Client: My target is a winged helix-turn-helix domain-containing protein from Streptomycetaceae: MIMRTEVLGHIRTLGLPISARNLFDLLTEVQQAGGAIPESQQELAATLKTSPSVLSRAMRRLCELNIVLRTTRYKYTLHPLVAGYETENDMETAISDALQQIADGELPPIAAQPPTKRHLAAVS

The starting binder is this nanobody: QVQLQESGGGLVQAGGSLRLSCAVSGSIYDILMRDWYRQAPGKQRELVASLTSNGWKTYADSVKGRFTITRDNAKNTVYLQMNSLKPEDTAVYYCHAVVLLEDDEDEPDDYWGQGTQVTVSS

This is the structural model for those sequences.
Amino acid sequence: MIMRTEVLGHIRTLGLPISARNLFDLLTEVQQAGGAIPESQQELAATLKTSPSVLSRAMRRLCELNIVLRTTRYKYTLHPLVAGYETENDMETAISDALQQIADGELPPIAAQPPTKRHLAAVS
Amino acid sequence: QVQLQESGGGLVQAGGSLRLSCAVSGSIYDILMRDWYRQAPGKQRELVASLTSNGWKTYADSVKGRFTITRDNAKNTVYLQMNSLKPEDTAVYYCHAVVLLEDDEDEPDDYWGQGTQVTVSS
């Protein structure tokens, strides 16, 4: 599985709490090629030896930074720019597609820096 | 308690357009996903479009380029703009949301609207 080392270095700068960092490291280990996470939240929590509430908040933190994307209520994928791939050609195709989707406003970019305050766009 | 209310369905000629709306109300901490599903008679319900809280949009292949999902966070409303409608788009369209409630911020739950009929005539 091939992953981009520069994106992994960037993620270290985002101020992840230890629970979210431990979760991220596990996700990179268990991912399918392209980033899909087959494990359930219960399985991930059991592996990390943590409570469901700690896992849920860790996953939300990774989603807030766009390191992880939610695909359903129960399923997640690593962002295409973070995910591992079987070949360099697969990776370059996926990165090119992801960058186009970001430019089109259909895929959010990975956070450039830690959020200092959460934006509450629905406050009203 | 969370309620989803669809509107904007109806009868339209092929090639026409409709805009569906879904208002989400209740004791909501956050809305993690907003989706549109559809179900034609005798078929399984299928995902049409999805929008995550951080702006990730995905579409079924059958509607790509014709349908657009958007939202208005101030109104807690999600929209589906449906252009270039075809008879095979005829279905009941359901709004769906994955929501965190104010009293259970750790466990998201699924909520569904009652559905709105879209009928595309030739």

Where do they meet?

Consultant: All structures and binding outcomes here are computed, not measured. Numbering runs sequentially along each chain, without an antibody scheme. The target's site is rich in arginine, with helical Arg57 and Arg60 and a strand carrying Arg70 and Arg73. The binder's acidic CDR3 engages target Arg57, Arg60 and Arg73, CDR1 lies against the strand, and CDR2 reaches target Asn66, Leu69 and the loop from Glu106 to Pro108.

Client: Explain what changing binder Asn54 to Thr and Pro108 to Glu does to binding.

Consultant: It enhances predicted binding. In CDR3, binder Pro108 only grazes target Arg70 and Arg73, whereas Glu108 forms salt bridges with Arg60 and Arg70 and a backbone hydrogen bond to Arg73. In CDR2, Thr54 keeps the packing and hydrogen bond with target Asn66, loses a bond to the Cys63 backbone and rests against Glu64. Binder Leu32 also gains contact with target Arg60. An acid among arginines plausibly helps, but neither substitution is isolated. This mutant becomes the working design.

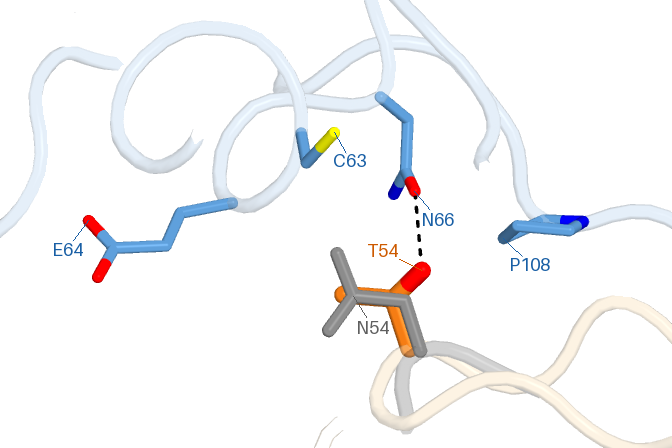
Binder Asn54 to Thr, with the old side chain gray, the new one orange, and target Cys63, Glu64, Asn66 and Pro108 blue. These views use one predicted model apiece and draw its polar contacts as dashes; the discussion ignores those that don't recur across predictions.

Client: Rank the mutant with Trp56 to Met and Glu105 to Gln against the working design: which binds more strongly?

Consultant: The working design is predicted to be stronger, so it stays. In CDR2, Met56 retains tryptophan's contacts with target Leu69, Leu107 and Pro108, but not Arg70 and Thr71. In CDR3, Gln105 keeps the backbone hydrogen bond to target Arg60 but loses the salt bridge to Arg57. Binder Asp109 also loses its bridge to target Arg73. Either the missing aromatic ring or the missing charge could be responsible.

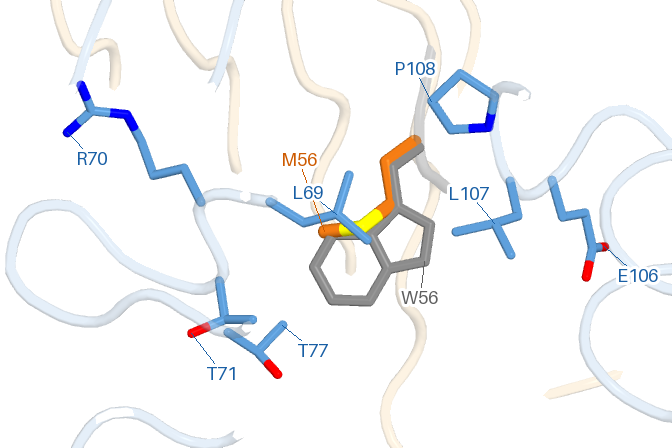
Binder Trp56 to Met, near target Leu69, Arg70, Thr71, Leu107 and Pro108.

Client: Is Asp110 to Asn a gain-of-affinity substitution?

Consultant: No, predicted affinity falls sharply, and Asp110 stays. This CDR3 aspartate lies against target Arg73 and forms a salt bridge with it. Asparagine is similar in shape but neutral, and makes a hydrogen bond instead. Other contacts go too: binder Glu105's bridge to target Arg57, Asp106's packing against target Ser53, and Glu108's backbone bond to target Arg73. The cost may therefore reflect a wider disturbance of the loop.

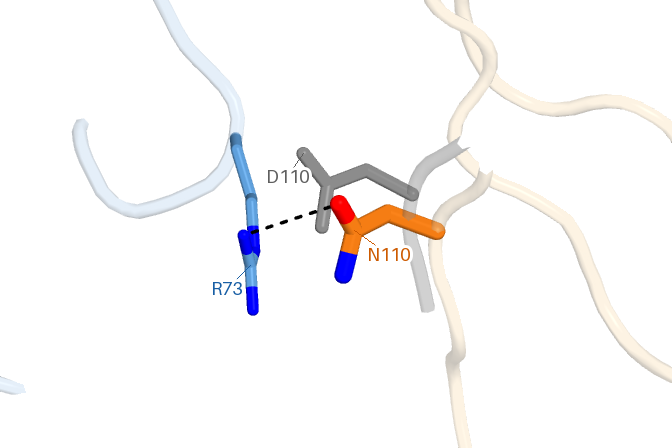
Binder Asp110 to Asn, beside target Arg73.

Client: How does binding shift, if at all, with Val98 to Tyr and Asp106 to Gly?

Consultant: It shifts far downward in the prediction, so neither is kept. In the working design, these CDR3 residues touch target Arg73 and Ser53, respectively. The mutant cannot be placed reliably on the target, so its contacts are unknown. Tyrosine might fit poorly where valine sits, or glycine might loosen the loop.

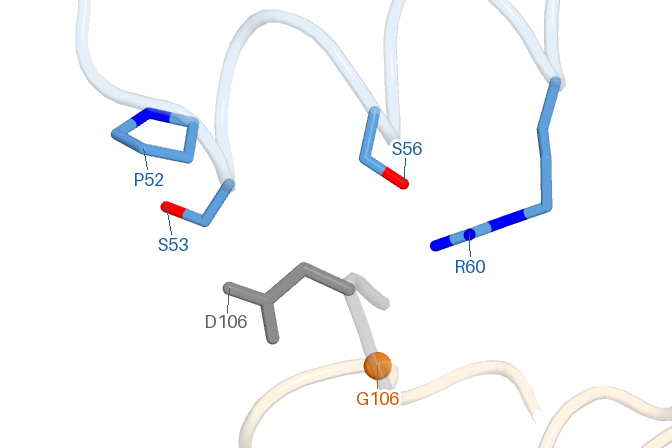
Binder Asp106 to Gly, overlaid on the earlier design's pose, with target Pro52, Ser53, Ser56 and Arg60.

Client: What does Thr52 to Ser do to binding?

Consultant: It greatly impairs modelled binding, and Thr52 remains. This CDR2 threonine only brushes target Arg70, and serine makes no lasting contact. Salt bridges also disappear between binder Glu108 and target Arg60, and between binder Asp109 and target Arg73. The direct contact hardly explains so large a drop; perhaps threonine's methyl group helps hold the binding surface in shape.

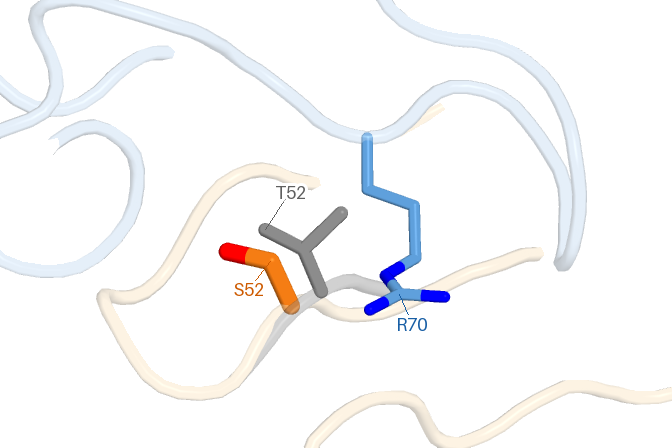
Binder Thr52 to Ser, beside target Arg70.

Client: Which binds more strongly, the working design or a mutant with Thr54 to Asp and Glu105 to Tyr?

Consultant: The working design, by a wide predicted margin, so it stands. Its Thr54 contacts target Glu64 and Asn66, and its Glu105 engages target Arg57 and Arg60. The mutant has no dependable bound arrangement to compare. Aspartate could be repelled by target Glu64, but that cannot be separated from any effect of the tyrosine.

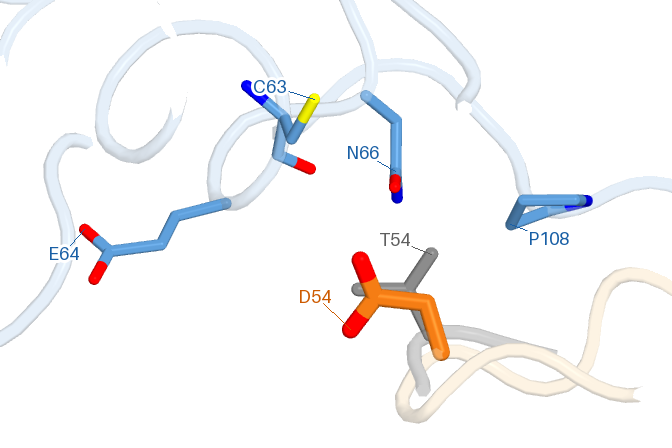
Binder Thr54 to Asp, with target Cys63, Glu64, Asn66 and Pro108.

Client: Does Trp56 to Tyr bring a gain in affinity?

Consultant: Yes, predicted affinity improves, and Tyr56 joins the working design. Tyrosine still rests on target Leu69, Leu107 and Pro108, while releasing Arg70 and Thr71. Binder Glu105 and Asp109 lose their bridges to target Arg57 and Arg73, and binder Asp106 leaves target Ser53. Those losses do not explain a gain. Possibly a smaller aromatic ring fits this hydrophobic patch more comfortably.

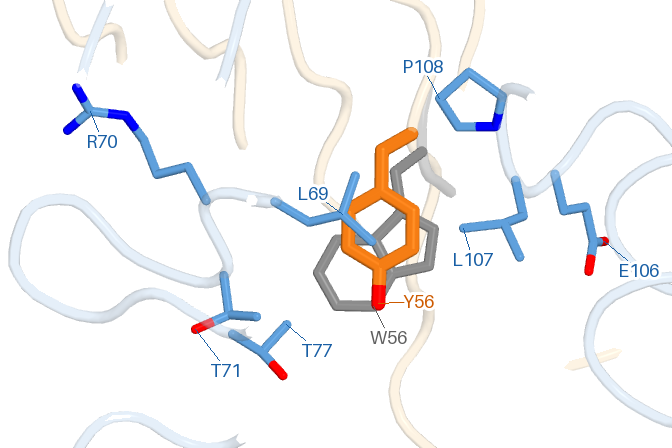
Binder Trp56 to Tyr, near target Leu69, Arg70, Thr71, Leu107 and Pro108.

Client: Can you tell me whether binding shifts with Met33 to Ser?

Consultant: It is predicted to shift steeply downward, so Met33 stays. From CDR1, methionine lies along target Arg70, Thr71 and Thr72. With serine, the binder's placement becomes uncertain. A short polar side chain probably cannot cover that stretch of strand.

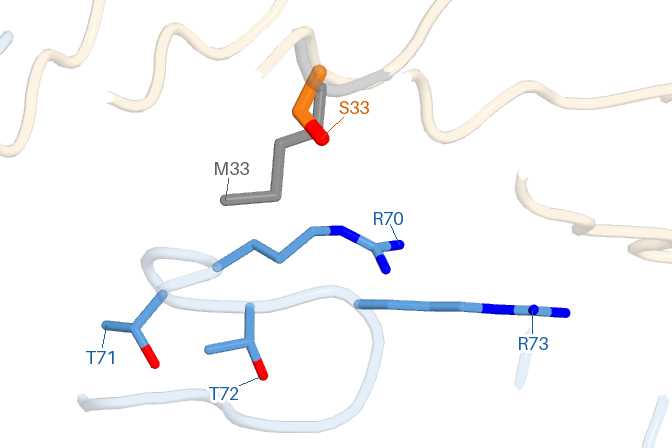
Binder Met33 to Ser, overlaid on the earlier design's pose, with target Arg70, Thr71, Thr72 and Arg73.

Client: Explain the effect of Thr54 to Arg together with Asp106 to Glu.

Consultant: The pair severely impairs predicted binding and is dropped. Binder Arg54 still touches target Glu64 and Asn66, but trades the hydrogen bond to Asn66 for one to the Glu64 backbone. Binder Asp106 now forms a salt bridge with target Arg57; glutamate preserves it and adds packing against Ser53 and Arg57. These contacts leave the size of the drop unexplained, though the lost Asn66 bond or a positive charge near a basic site may contribute.

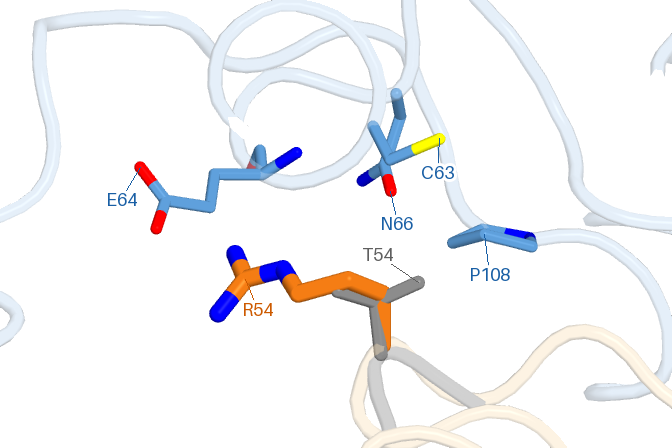
Binder Thr54 to Arg, with target Cys63, Glu64, Asn66 and Pro108.

Client: How does Asp110 to Tyr rank against the working design?

Consultant: They look about equivalent in predicted binding, so Asp110 is retained. Tyrosine lies against target Arg73 without the salt bridge, while binder His96 gains packing and a hydrogen bond there. Binder Leu32 and Glu105 lose their contacts with target Arg60. A charge here thus appears dispensable: the ring and His96 may compensate in a way that asparagine does not.

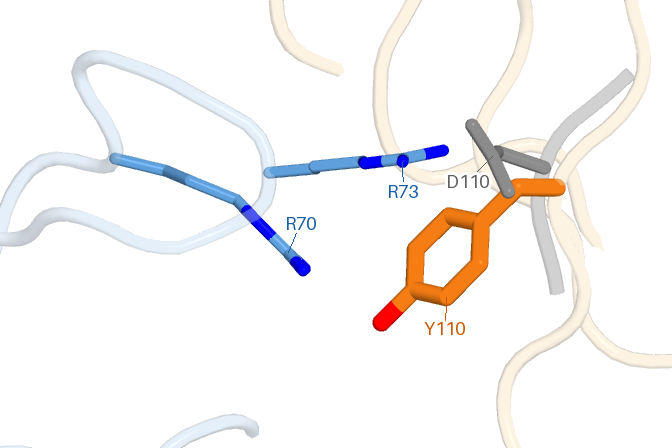
Binder Asp110 to Tyr, beside target Arg70 and Arg73.

Client: Is Val98 to Glu a gain-of-affinity substitution?

Consultant: No, it greatly reduces expected affinity, and Val98 stays. Valine sits against target Arg73, while the mutant yields no trustworthy placement. An acid near arginine sounds attractive, but this position may need a compact nonpolar side chain, which would also fit the earlier mutant containing Tyr98.

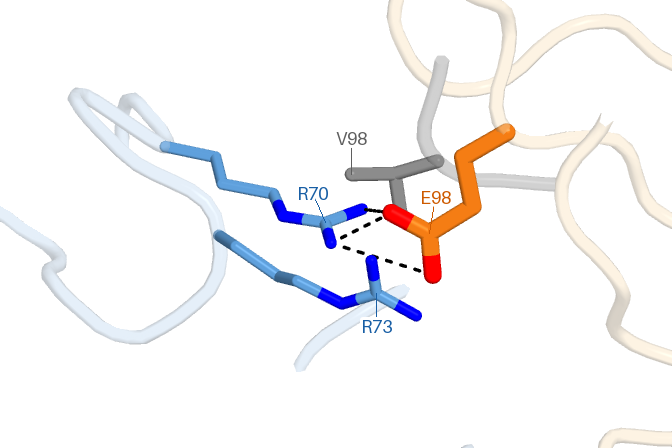
Binder Val98 to Glu, beside target Arg70 and Arg73.

Client: Which way, if any, does binding move with Glu105 to Pro?

Consultant: Predicted binding moves upward, and Pro105 enters the working design. Glutamate, already without its bridge to target Arg57, makes just a backbone hydrogen bond to target Arg60. Proline merely skims that arginine, so contacts do not account for the gain. Its ring restricts the backbone and might steady CDR3 in a useful shape.

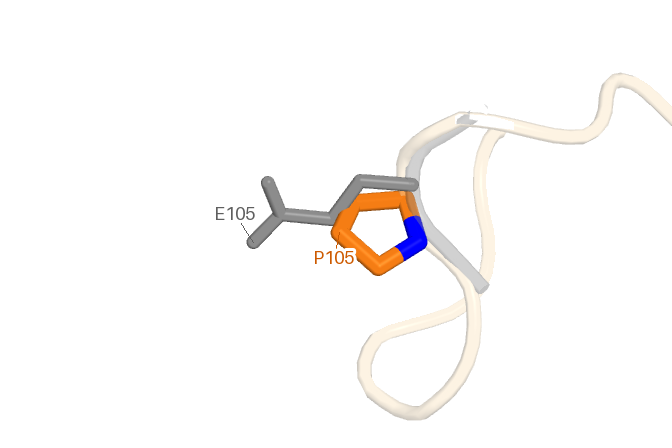
Binder Glu105 to Pro, with no target residue close enough to be drawn.

Client: What does Asp109 to Glu do to binding?

Consultant: It leaves computed binding essentially unchanged, and Asp109 stays. This CDR3 aspartate has only a glancing contact with target Arg73, and glutamate makes no persistent one. With the charge preserved, there seems to be little at stake.

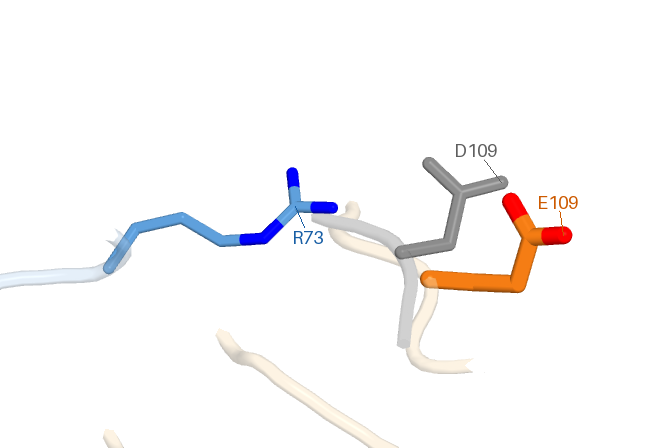
Binder Asp109 to Glu, near target Arg73.

Client: Rank Met33 to Leu plus Asp109 to Glu against the working design.

Consultant: The working design is predicted to bind more strongly and is kept. Binder Leu33 contacts target Arg70 and Thr72 but misses Thr71, which methionine reaches. Binder Glu109 again finds no stable partner. Since that substitution alone changes little, suspicion falls on the leucine.

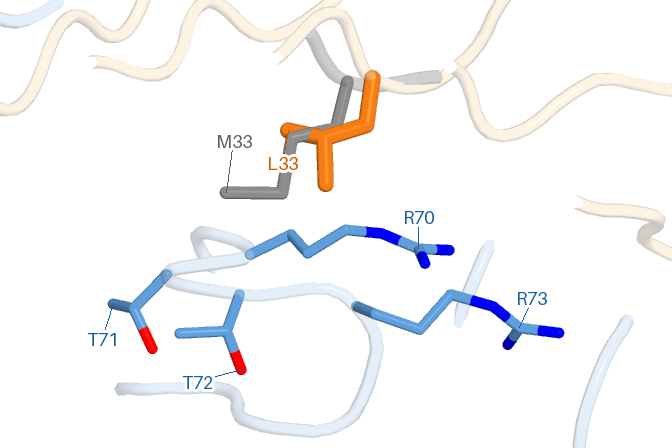
Binder Met33 to Leu in the double mutant, with target Arg70, Thr71, Thr72 and Arg73.

Client: Does Met33 to Leu alone raise affinity?

Consultant: No, it reduces predicted affinity, so Met33 remains. Again the contact with target Thr71 goes while those with Arg70 and Thr72 persist. Hydrophobicity alone seems insufficient: methionine's long, unbranched chain probably follows the strand better than leucine or serine can.

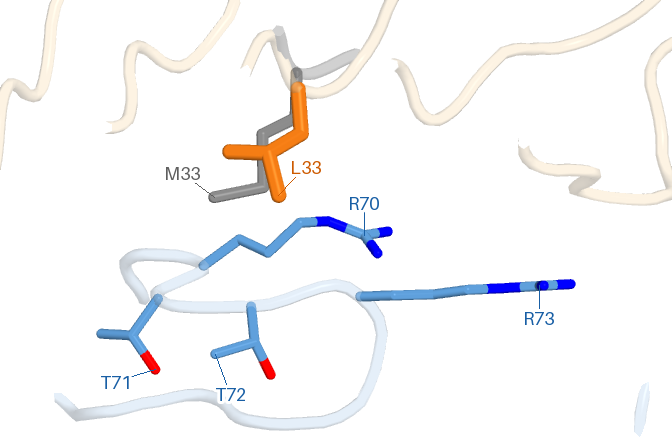
Binder Met33 to Leu alone, with target Arg70, Thr71, Thr72 and Arg73.

Client: Which design is best overall?

Consultant: The one carrying Asn54 to Thr, Trp56 to Tyr, Glu105 to Pro and Pro108 to Glu. Its interface is modelled with confidence, and it is predicted to bind far better than the start.

Its sequence is: QVQLQESGGGLVQAGGSLRLSCAVSGSIYDILMRDWYRQAPGKQRELVASLTSTGYKTYADSVKGRFTITRDNAKNTVYLQMNSLKPEDTAVYYCHAVVLLEDDPDEEDDYWGQGTQVTVSS

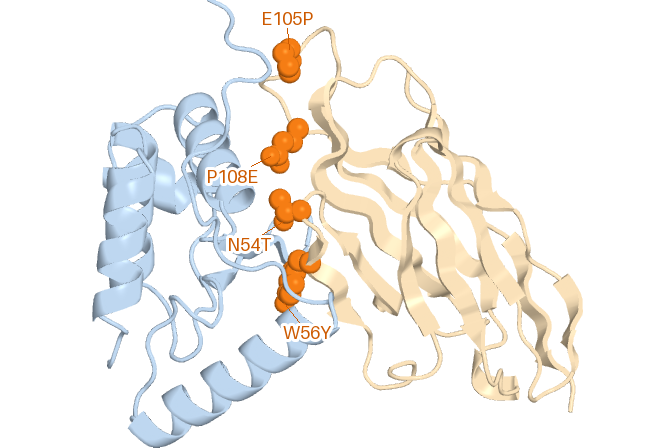
The whole final complex, with the target pale blue, the binder pale orange, and side chains that differ from the start as orange spheres.

Client: So what does this target want from a binder?

Consultant: The predictions favor well-placed acids in CDR3: binder Asp106 at target Arg57, Glu108 at target Arg60 and Arg70, and Asp110 at target Arg73, where tyrosine also serves. They favor a compact nonpolar Val98 in the same loop, and Pro105 over glutamate. Elsewhere on the binder, they prefer a long, flexible Met33 along the strand, Thr52 beside target Arg70, a small hydrogen-bonding Thr54 at target Asn66, and an aromatic Tyr56 on target Leu69, Leu107 and Pro108. The support for Thr54 and Glu108 comes from their joint introduction.

They argue against serine or leucine at binder position 33, serine at 52, glutamate at 98 and asparagine at 110. Either charge at 54 also looks risky, though only paired substitutions suggest it. Even on this arginine-rich surface, predicted binding appears to depend more on placement and shape than on total negative charge.